# Shaping a minibinder against DNA phosphorothioation-associated protein 4

The starting design is an 82-residue minibinder with three helices. It lays its second and third helices, and the loop between them, against a largely helical surface of DNA phosphorothioation-associated protein 4 from Chloroflexota. All structures and binding outcomes here are computed, and none is measured.

Target sequence: MTETELSRSDRVNIDDAVMQIYEDLTKDTNIEQSPFKTYKDVFMFAACLGYRNGSRRQLSSGKKQTIRREVFTENDFSLLKAIAISATRDVDILLHLGDILTIAEEYAHAGIQDLKVHLLGEHGHPLWNLVDLINSTYRRNK

Starting binder sequence: MSEEELKKLPPDVRKLVEEIREAAKKYSVYALALELLSSGKILPEAKEALKELAEKTKRESKKLAKLIEKLEKWAKERAKRR

Predicted structure:
């Protein structure tokens, strides 16, 4: 456990099988086509979407890409911690950043598929599909 | 398992856990709006469409950060006593 804790807690893993989705959503300078600035922004959105939908998905055993911990803001971590508390109802999870990040990875892995479907699989520009997704998710929570 | 662990917590810590859970359930979609707006890749029309959500998320994110800080402090102090 503790031997690998530093390496587990210094990055998040993205399954290589879904990296094309991340690239498609960030690579273009035209914001209507690629509405996210960074992979971290896509990751955070996918994690929140997976959490909201109640879907977690274990990453495959294959190749991983990473986002370093330093890319995430304090606000990002507060949200990931809250998601971990909600998912586990275990206060001690806050002492184990690696476990928090694993939960986030699994929610993001599930949520990235919903992002693909809604943003890239539908007619129209990804940016406006994203706005619609956020608004429809908000209306369901009302 | 998690229900029994919640029962073992002091009442005020149990309340913090439940407040955090409610905030996560209710405001995770607002975090999506905040991340989009903070990325710097948003047209004025899209930014205006999400403005109310982003402002609400900013307020609630500050509250959530304080709740997390309280719970984290308690968890660290508890771990020292183990």
């Amino acid at each position: 456990m503790t031997e690998t804790e530093l390496s587990r807690s210094d990055r998040v893993n993205i399954d290589d099988a879904v990296m094309q989705i991340y690239e498609d959503l960030t690579k273009d300078t035209n914001i209507e086509q690629s509405p996210f600035k960074t992979y971290k922004d896509v990751f955070m959105f996918a994690a929140c979407l997976g959490y909201r939908n109640g879907s977690r998905r274990q990453l495959s055993s294959g190749k991983k890409q990473t986002i370093r911990r330093e890319v995430f803001t304090e606000n990002d971590f507060s949200l990931l911690k809250a998601i971990a508390i909600s998912a586990t109802r275990d206060v001690d999870i806050l002492l184990h950043l690696g476990d928090i990040l694993t939960i986030a990875e699994e929610y993001a892995h599930a949520g990235i598929q919903d992002l693909k479907v809604h943003l890239l699989g539908e007619h129209g520009h990804p940016l406006w599909n994203l706005v619609d997704l956020i608004n429809s998710t908000y209306r369901r929570n009302k | 398992m998690s229900e029994e662990e919640l029962k073992k917590l002091p009442p005020d810590v149990r309340k913090l856990v439940e407040e955090i859970r409610e905030a996560a359930k209710k405001y995770s979609v607002y975090a999506l709006a905040l991340e989009l707006l903070s990325s710097g890749k948003i047209l004025p029309e899209a930014k205006e469409a999400l403005k109310e959500l982003a402002e609400k998320t900013k307020r609630e994110s500050k509250k959530l950060a304080k709740l997390i800080e309280k719970l984290e402090k308690w968890a660290k102090e508890r771990a020292k006593r183990r």

Binder L32 sits against target F45 and C48, while binder I20, A24, L64 and I68 gather around target A82. Binder L43, in the loop, reaches target L127 and W128, and binder L71 meets target I85, V91 and L94. Salt bridges join binder E72 to target K81 and binder R78 to target D92.

Each mutant is built from, and compared with, the incumbent, meaning the best design so far. Residues belong to the binder unless marked as the target's.

## 1. S39D

Problem: What happens when loop residue S39 becomes aspartate?

Solution: The mutant is expected to be a weaker binder, so the start remains the incumbent. S39 grazes target P35, K37 and D41, whereas D39 only brushes target K37. Elsewhere, the salt bridge from E35 to target K40 is among the contacts lost. A negative charge near target D41 may be unwelcome.

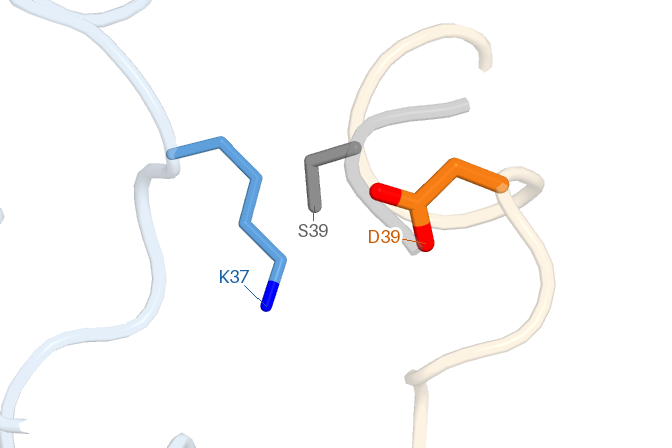
S39D beside target K37, with the old binder laid onto the new pose, the old side chain in gray, the new one in orange and the target residue in blue. Throughout, dashed lines are the polar contacts of just the one model drawn; the discussion ignores those that don't recur across predictions.

## 2. L43D

Problem: How does aspartate fare in place of L43 in the loop?

Solution: A weaker binder is expected, and leucine stays. L43 lies against target I31, E32, L127 and W128. D43 keeps only the packing with target W128 and brings its charge near target E32. Lost hydrophobic contact and repulsion probably both contribute.

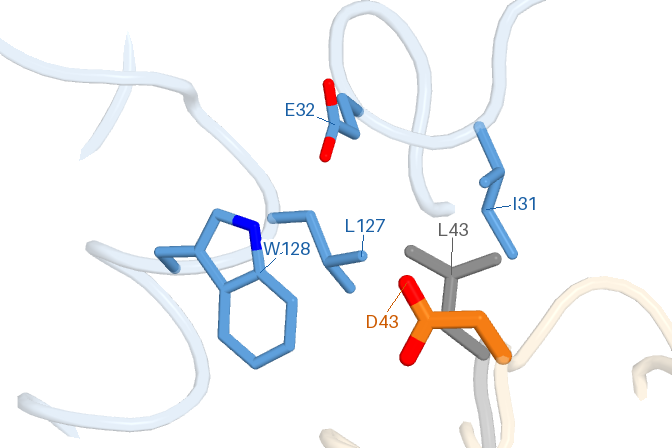
L43D among target I31, E32, L127 and W128.

## 3. K25F

Problem: What follows from replacing K25, on the second helix, with phenylalanine?

Solution: K25F is expected to be a weaker binder and is dropped. The lysine's backbone hydrogen-bonds to target Y51. With phenylalanine, that bond goes to target R52 and the ring leans on both residues, while A31 loses target L79. These contacts do not clearly explain the decline.

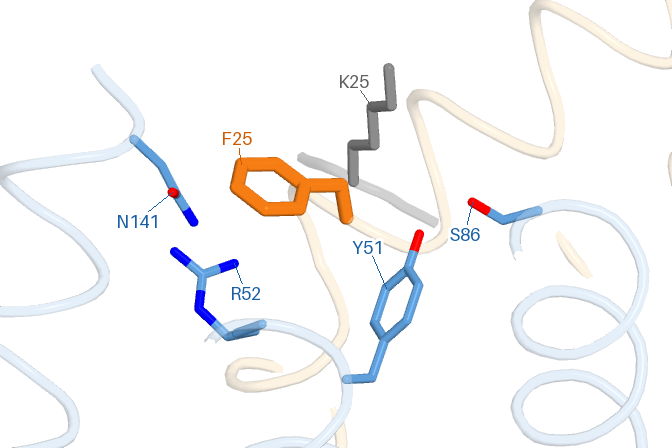
K25F with target Y51, R52, S86 and N141.

## 4. L43P

Problem: What does proline do at loop position 43?

Solution: This mutant is expected to be a stronger binder and becomes the incumbent. P43 retains target L127 and W128 but gives up target I31 and E32, and I42 takes over contact with target I31 from K41. Proline restricts the backbone, which may suit the loop in this particular design.

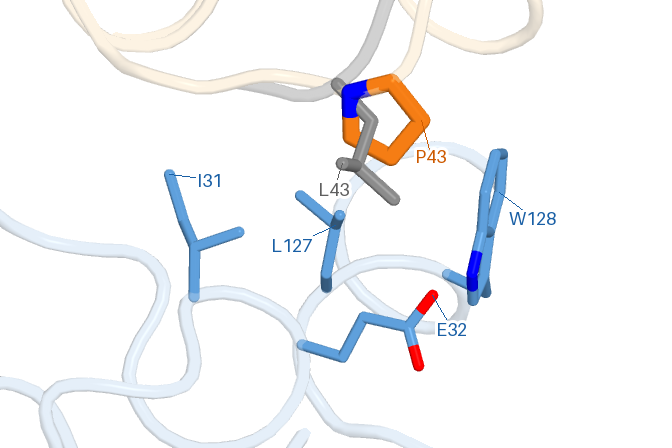
L43P with target I31, E32, L127 and W128.

## 5. Y27V

Problem: How does the design respond when Y27, on the second helix, shrinks to valine?

Solution: Predicted binding is about the same, so tyrosine stays. Y27 has no lasting target contact, while V27 reaches target L79. S28 and L32 also gain contacts, and I42 loses target I31. Extra contacts alone need not improve a design.

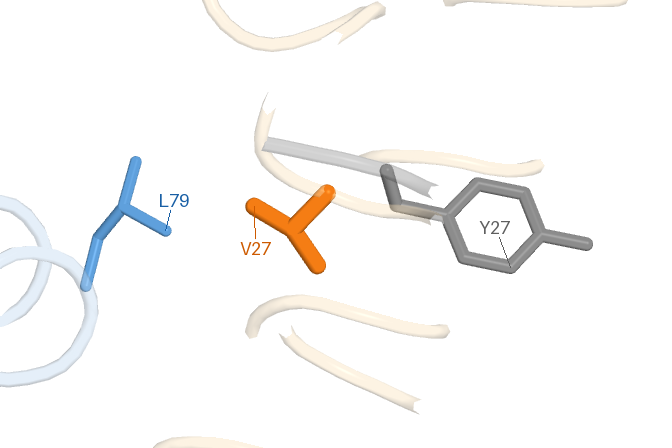
Y27V next to target L79.

## 6. E35I

Problem: What is the effect of exchanging E35, on the second helix, for isoleucine?

Solution: The result is expected to be a stronger binder, and E35I joins L43P in the incumbent. The glutamate it replaces has no steady partner, whereas I35 nestles among target F36, D41, M44 and F45. A branched hydrocarbon likely suits this mostly nonpolar patch, and it removes an acid from the vicinity of target D41. The gain comes despite R82 losing its salt bridge to target D92.

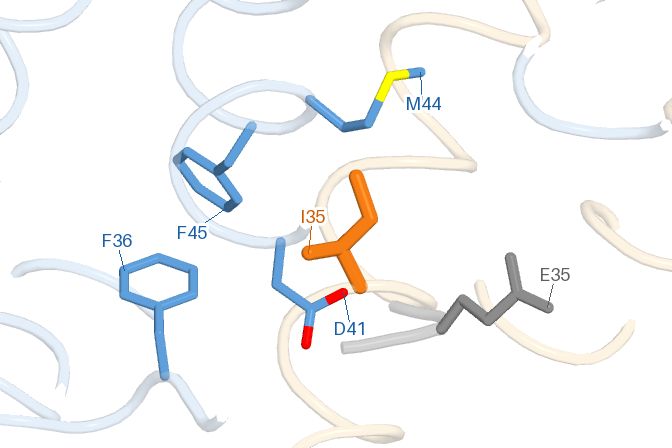
E35I among target F36, D41, M44 and F45, with the old binder laid onto the new pose.

## 7. R21K

Problem: What changes if R21, on the second helix, becomes lysine?

Solution: The mutant is expected to bind about as well, and the incumbent stands. R21 lies along target I85, S86 and R89, while K21 rests only on target S86. Both put a positive charge near target R89, which may be why the exchange matters little.

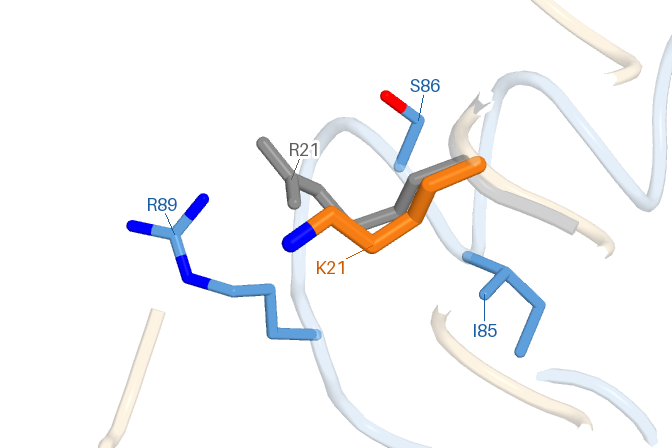
R21K near target I85, S86 and R89.

## 8. V29Y

Problem: How does tyrosine compare with V29 on the second helix?

Solution: Tyrosine is expected to make a weaker binder, so valine is retained. V29 touches target R52, T137 and Y138. Y29 trades target Y138 for target L49, and I35 loses target F45. The larger ring may disturb the seating of the helix.

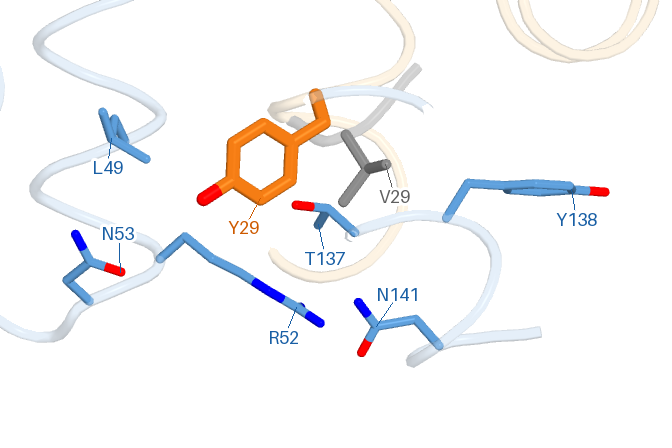
V29Y with target residues including L49, R52, T137 and Y138.

## 9. K25Y+P43F+L71F

Problem: What comes of aromatic rings at position 25 in the second helix, 43 in the loop and 71 in the third helix?

Solution: A far weaker binder is expected, and nothing carries forward. K25 only skims target Y51 and R52, while Y25 leans on the latter and makes a backbone hydrogen bond to it. F43 adds target I31, E32 and W128 to proline's contact with target L127, and F71 keeps leucine's partners. However, L36 loses target P35 and S39 loses target F36. The added bulk may shift the loop, but no single substitution can be blamed.

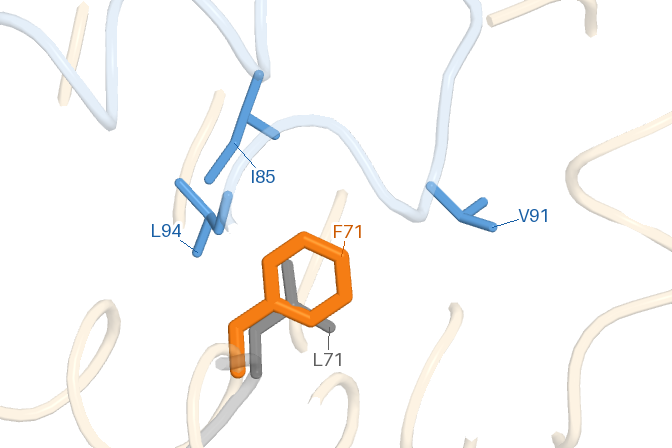
L71F against target I85, V91 and L94.

## 10. R21T+S28L

Problem: How do threonine at 21 and leucine at 28 act together on the second helix?

Solution: Expected binding is essentially unchanged, and neither is adopted. T21 replaces arginine's like-charge approach to target R89 with a hydrogen bond, but lets go of target I85. L28 meets target C48, Y51 and R52, just as serine does. Gains and losses may cancel.

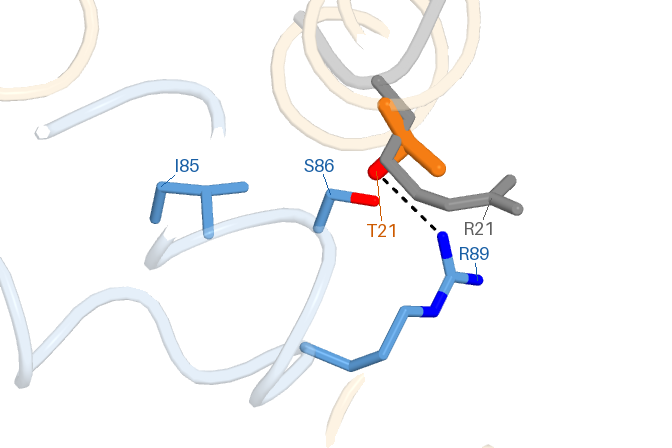
R21T beside target I85, S86 and R89.

## 11. A24Q+E52R+L53M

Problem: What happens with glutamine at 24 on the second helix, plus arginine at 52 and methionine at 53 on the third?

Solution: This combination is expected to be a much weaker binder and is set aside. In the incumbent, A24 tucks against target Y51 and A82, while L53 rests on target Y138 and E52 grazes it. The mutant cannot be placed reliably, so its contacts are unknown. Crowding at position 24 is one possible cause.

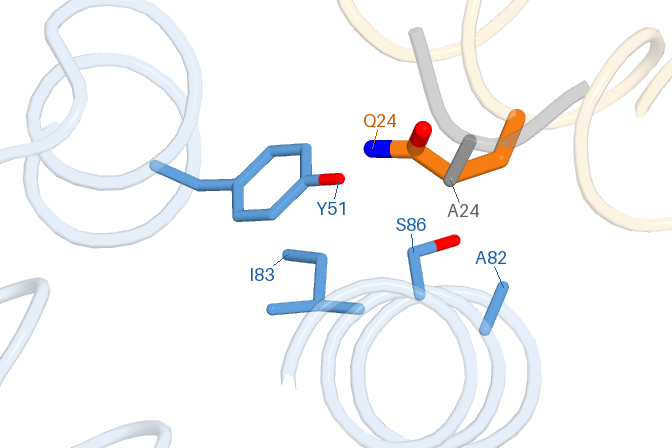
A24Q with target Y51, A82, I83 and S86.

## 12. A46F+E72R+R78K

Problem: How does the third helix perform with phenylalanine at 46, arginine at 72 and lysine at 78?

Solution: The incumbent stays, since this mutant is expected to be a far weaker binder. Beforehand, A46 touches target W128, and E72 and R78 form salt bridges with target K81 and D92, respectively. No trustworthy bound arrangement emerges for the mutant. Reversing the charge opposite target K81 or forcing a ring against target W128 could each do harm, but their effects are not separated.

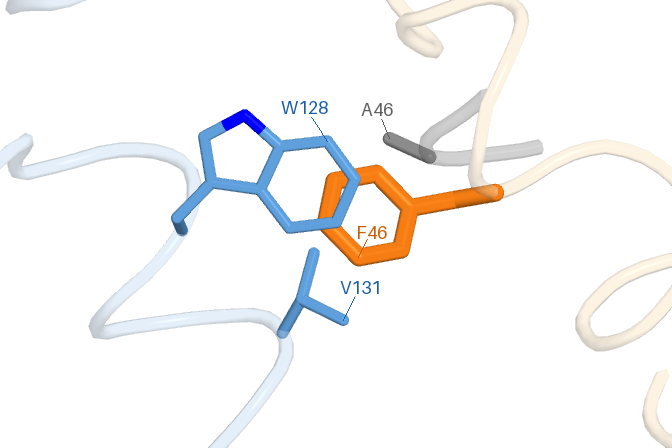
A46F near target W128 and V131, with the mutant laid onto the earlier design's pose.

## 13. L6F+L32M

Problem: What results from phenylalanine at 6 on the first helix and methionine at 32 on the second?

Solution: Together they are expected to give a stronger binder, and both enter the incumbent. F6 rests against target R89, as leucine does. M32 keeps target F45, C48 and I134 and also reaches target L49. Its longer, flexible chain may fill this hydrophobic site better, although the credit belongs to the pair.

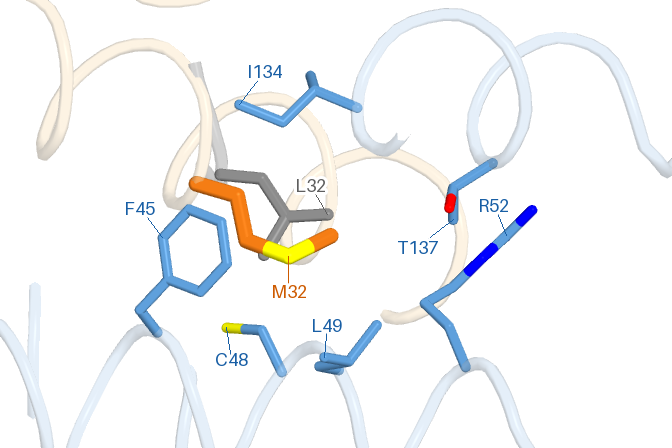
L32M among target residues including F45, C48, L49 and I134.

## 14. P43L

Problem: What happens if loop position 43 now returns to leucine?

Solution: A comparable binder is expected, so proline remains. P43 sits on target L127, whereas L43 makes only glancing contact with target E32 and L127. Proline's earlier advantage apparently depends on the rest of the sequence.

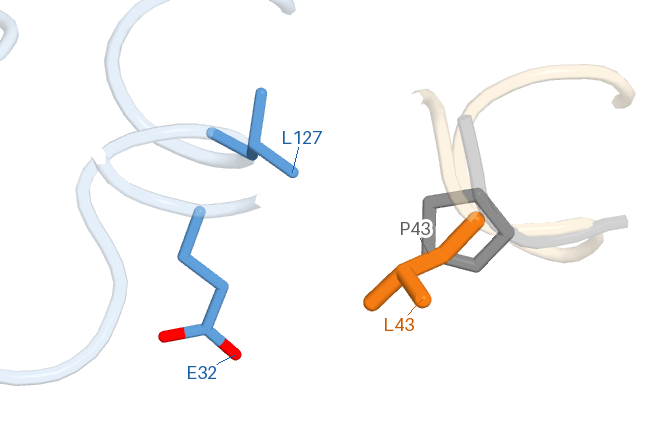
P43L beside target E32 and L127.

## 15. A33L+L71K+A79Y

Problem: How does leucine at 33 on the second helix combine with lysine at 71 and tyrosine at 79 on the third?

Solution: The mutant is expected to be a much weaker binder and is not kept. Position 33 just brushes target I134 either way, and Y79 firms up alanine's faint contact with target L95. L71 fits against target I85, V91 and L94, but K71 loses the first and scarcely reaches the others. A charge on this nonpolar patch is a likely cost, though it is not tested alone.

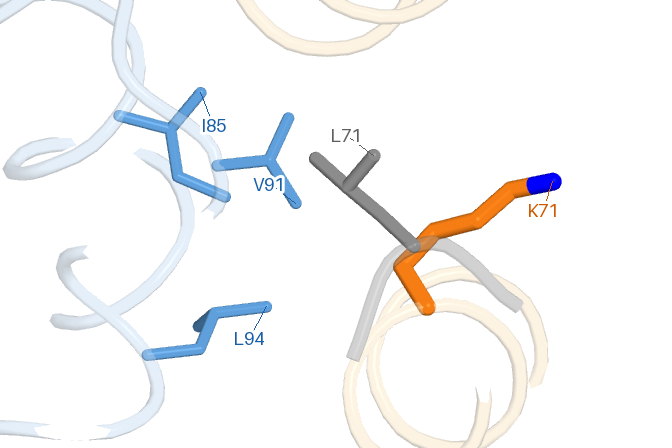
L71K with target I85, V91 and L94.

## 16. E3Q+T57G+I68V

Problem: What do glutamine at 3 on the first helix, and glycine at 57 and valine at 68 on the third, do together?

Solution: A stronger binder is expected, and all three carry forward. Q3 gives up glutamate's salt bridge to target R89, position 57 has no steady target contact before or after, and V68 retains isoleucine's partners, target K81 and A82. Elsewhere, Y27, S39 and I42 gain contacts while V29 and K41 lose some. The contacts offer no clear explanation.

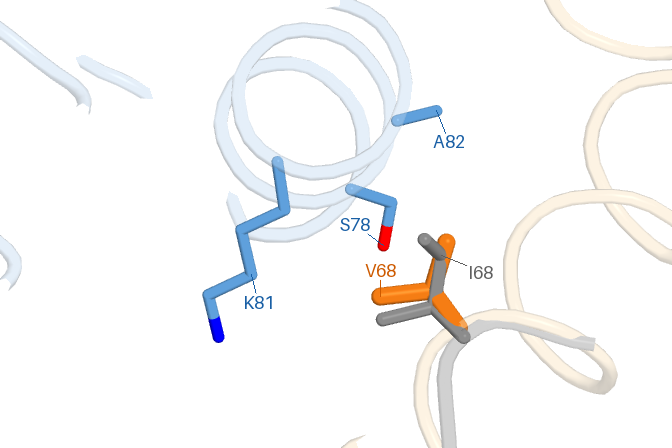
I68V near target S78, K81 and A82.

## 17. V17L+A46V+V68H

Problem: What is the effect of larger side chains at 17 on the second helix and at 46 and 68 on the third?

Solution: This set is expected to make a weaker binder, leaving the incumbent in place. L17 settles on target V91, which valine only grazes, and V46 keeps target W128. H68 adds a hydrogen bond to the backbone of target S78. Meanwhile, E18 loses its salt bridge to target R89 and L36 loses target L127, so local gains may come at the expense of overall fit.

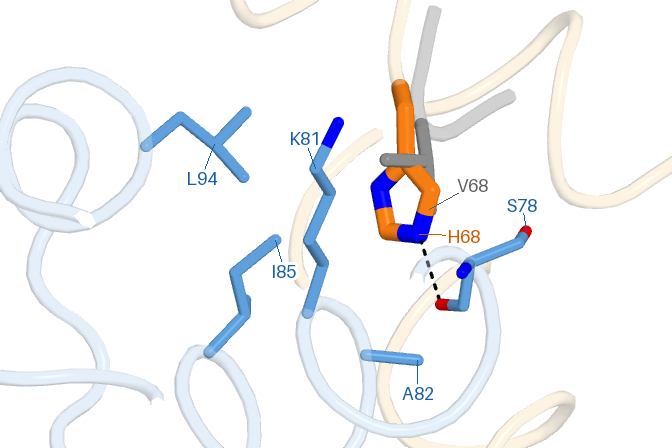
V68H with target S78, K81, A82, I85 and L94.

## 18. P43D+V68W+L71W

Problem: How does aspartate at loop position 43 fare alongside tryptophans at 68 and 71 on the third helix?

Solution: The mutant is expected to be a weaker binder, and the incumbent holds. W68 hydrogen-bonds to target S78 and extends to target I85 and L94, while W71 keeps leucine's partners. D43 hardly reaches target L127 and W128, where proline sits closely. This echoes L43D, but the tryptophans may also contribute.

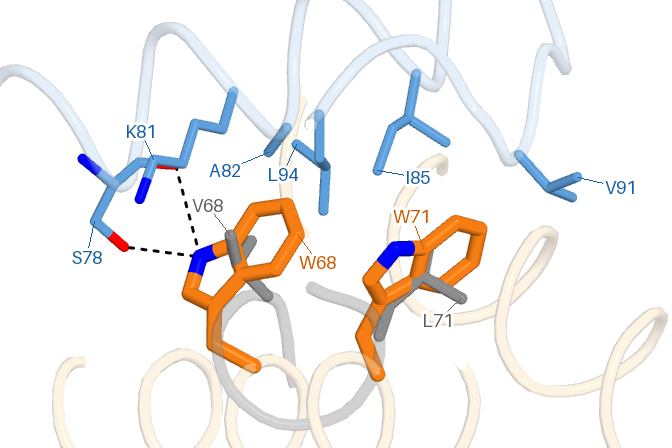
V68W+L71W with target S78, K81, A82, I85, V91 and L94.

## The best design and what the target favors

The best design is mutant 16, which carries E3Q+L6F+L32M+E35I+L43P+T57G+I68V and is expected to be a far stronger binder than the start.

Final binder sequence: MSQEEFKKLPPDVRKLVEEIREAAKKYSVYAMALILLSSGKIPPEAKEALKELAEKGKRESKKLAKLVEKLEKWAKERAKRR

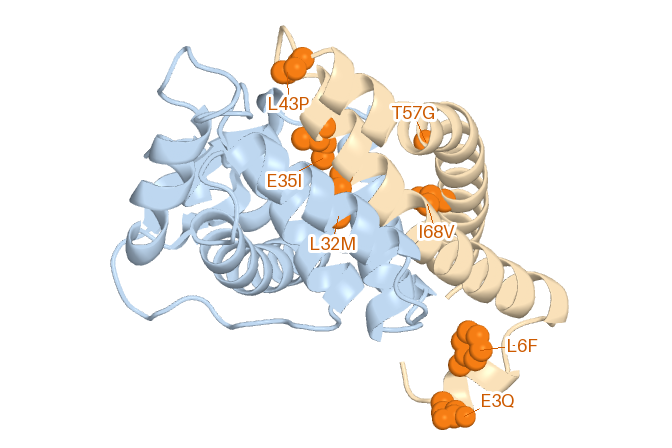
The whole final complex, with the target in pale blue, the binder in pale orange and the side chains that differ from the start as orange spheres.

The predictions favor a hydrophobic face on the second helix. The clearest case is isoleucine at 35, against target F36, M44 and F45. Methionine at 32 extends that face toward target C48, L49 and I134, though its benefit is seen only alongside L6F. In the loop, position 43 does best with proline or leucine near target L127.

On the third helix, the favored design has a compact valine at 68 and leucine at 71 against target I85, V91 and L94. It also keeps an acid at 72 opposite target K81, arginine at 78 opposite target D92, and small alanines at 46 and, on the second helix, at 24. These preferences are less certain because they come from combined substitutions.

The predictions disfavor aspartate at 39 or 43, phenylalanine at 25 and tyrosine at 29, while positions 21 and 27 tolerate the changes tried. Overall, they favor nonpolar side chains of moderate size on the target's nonpolar patches over bulk that merely adds contacts.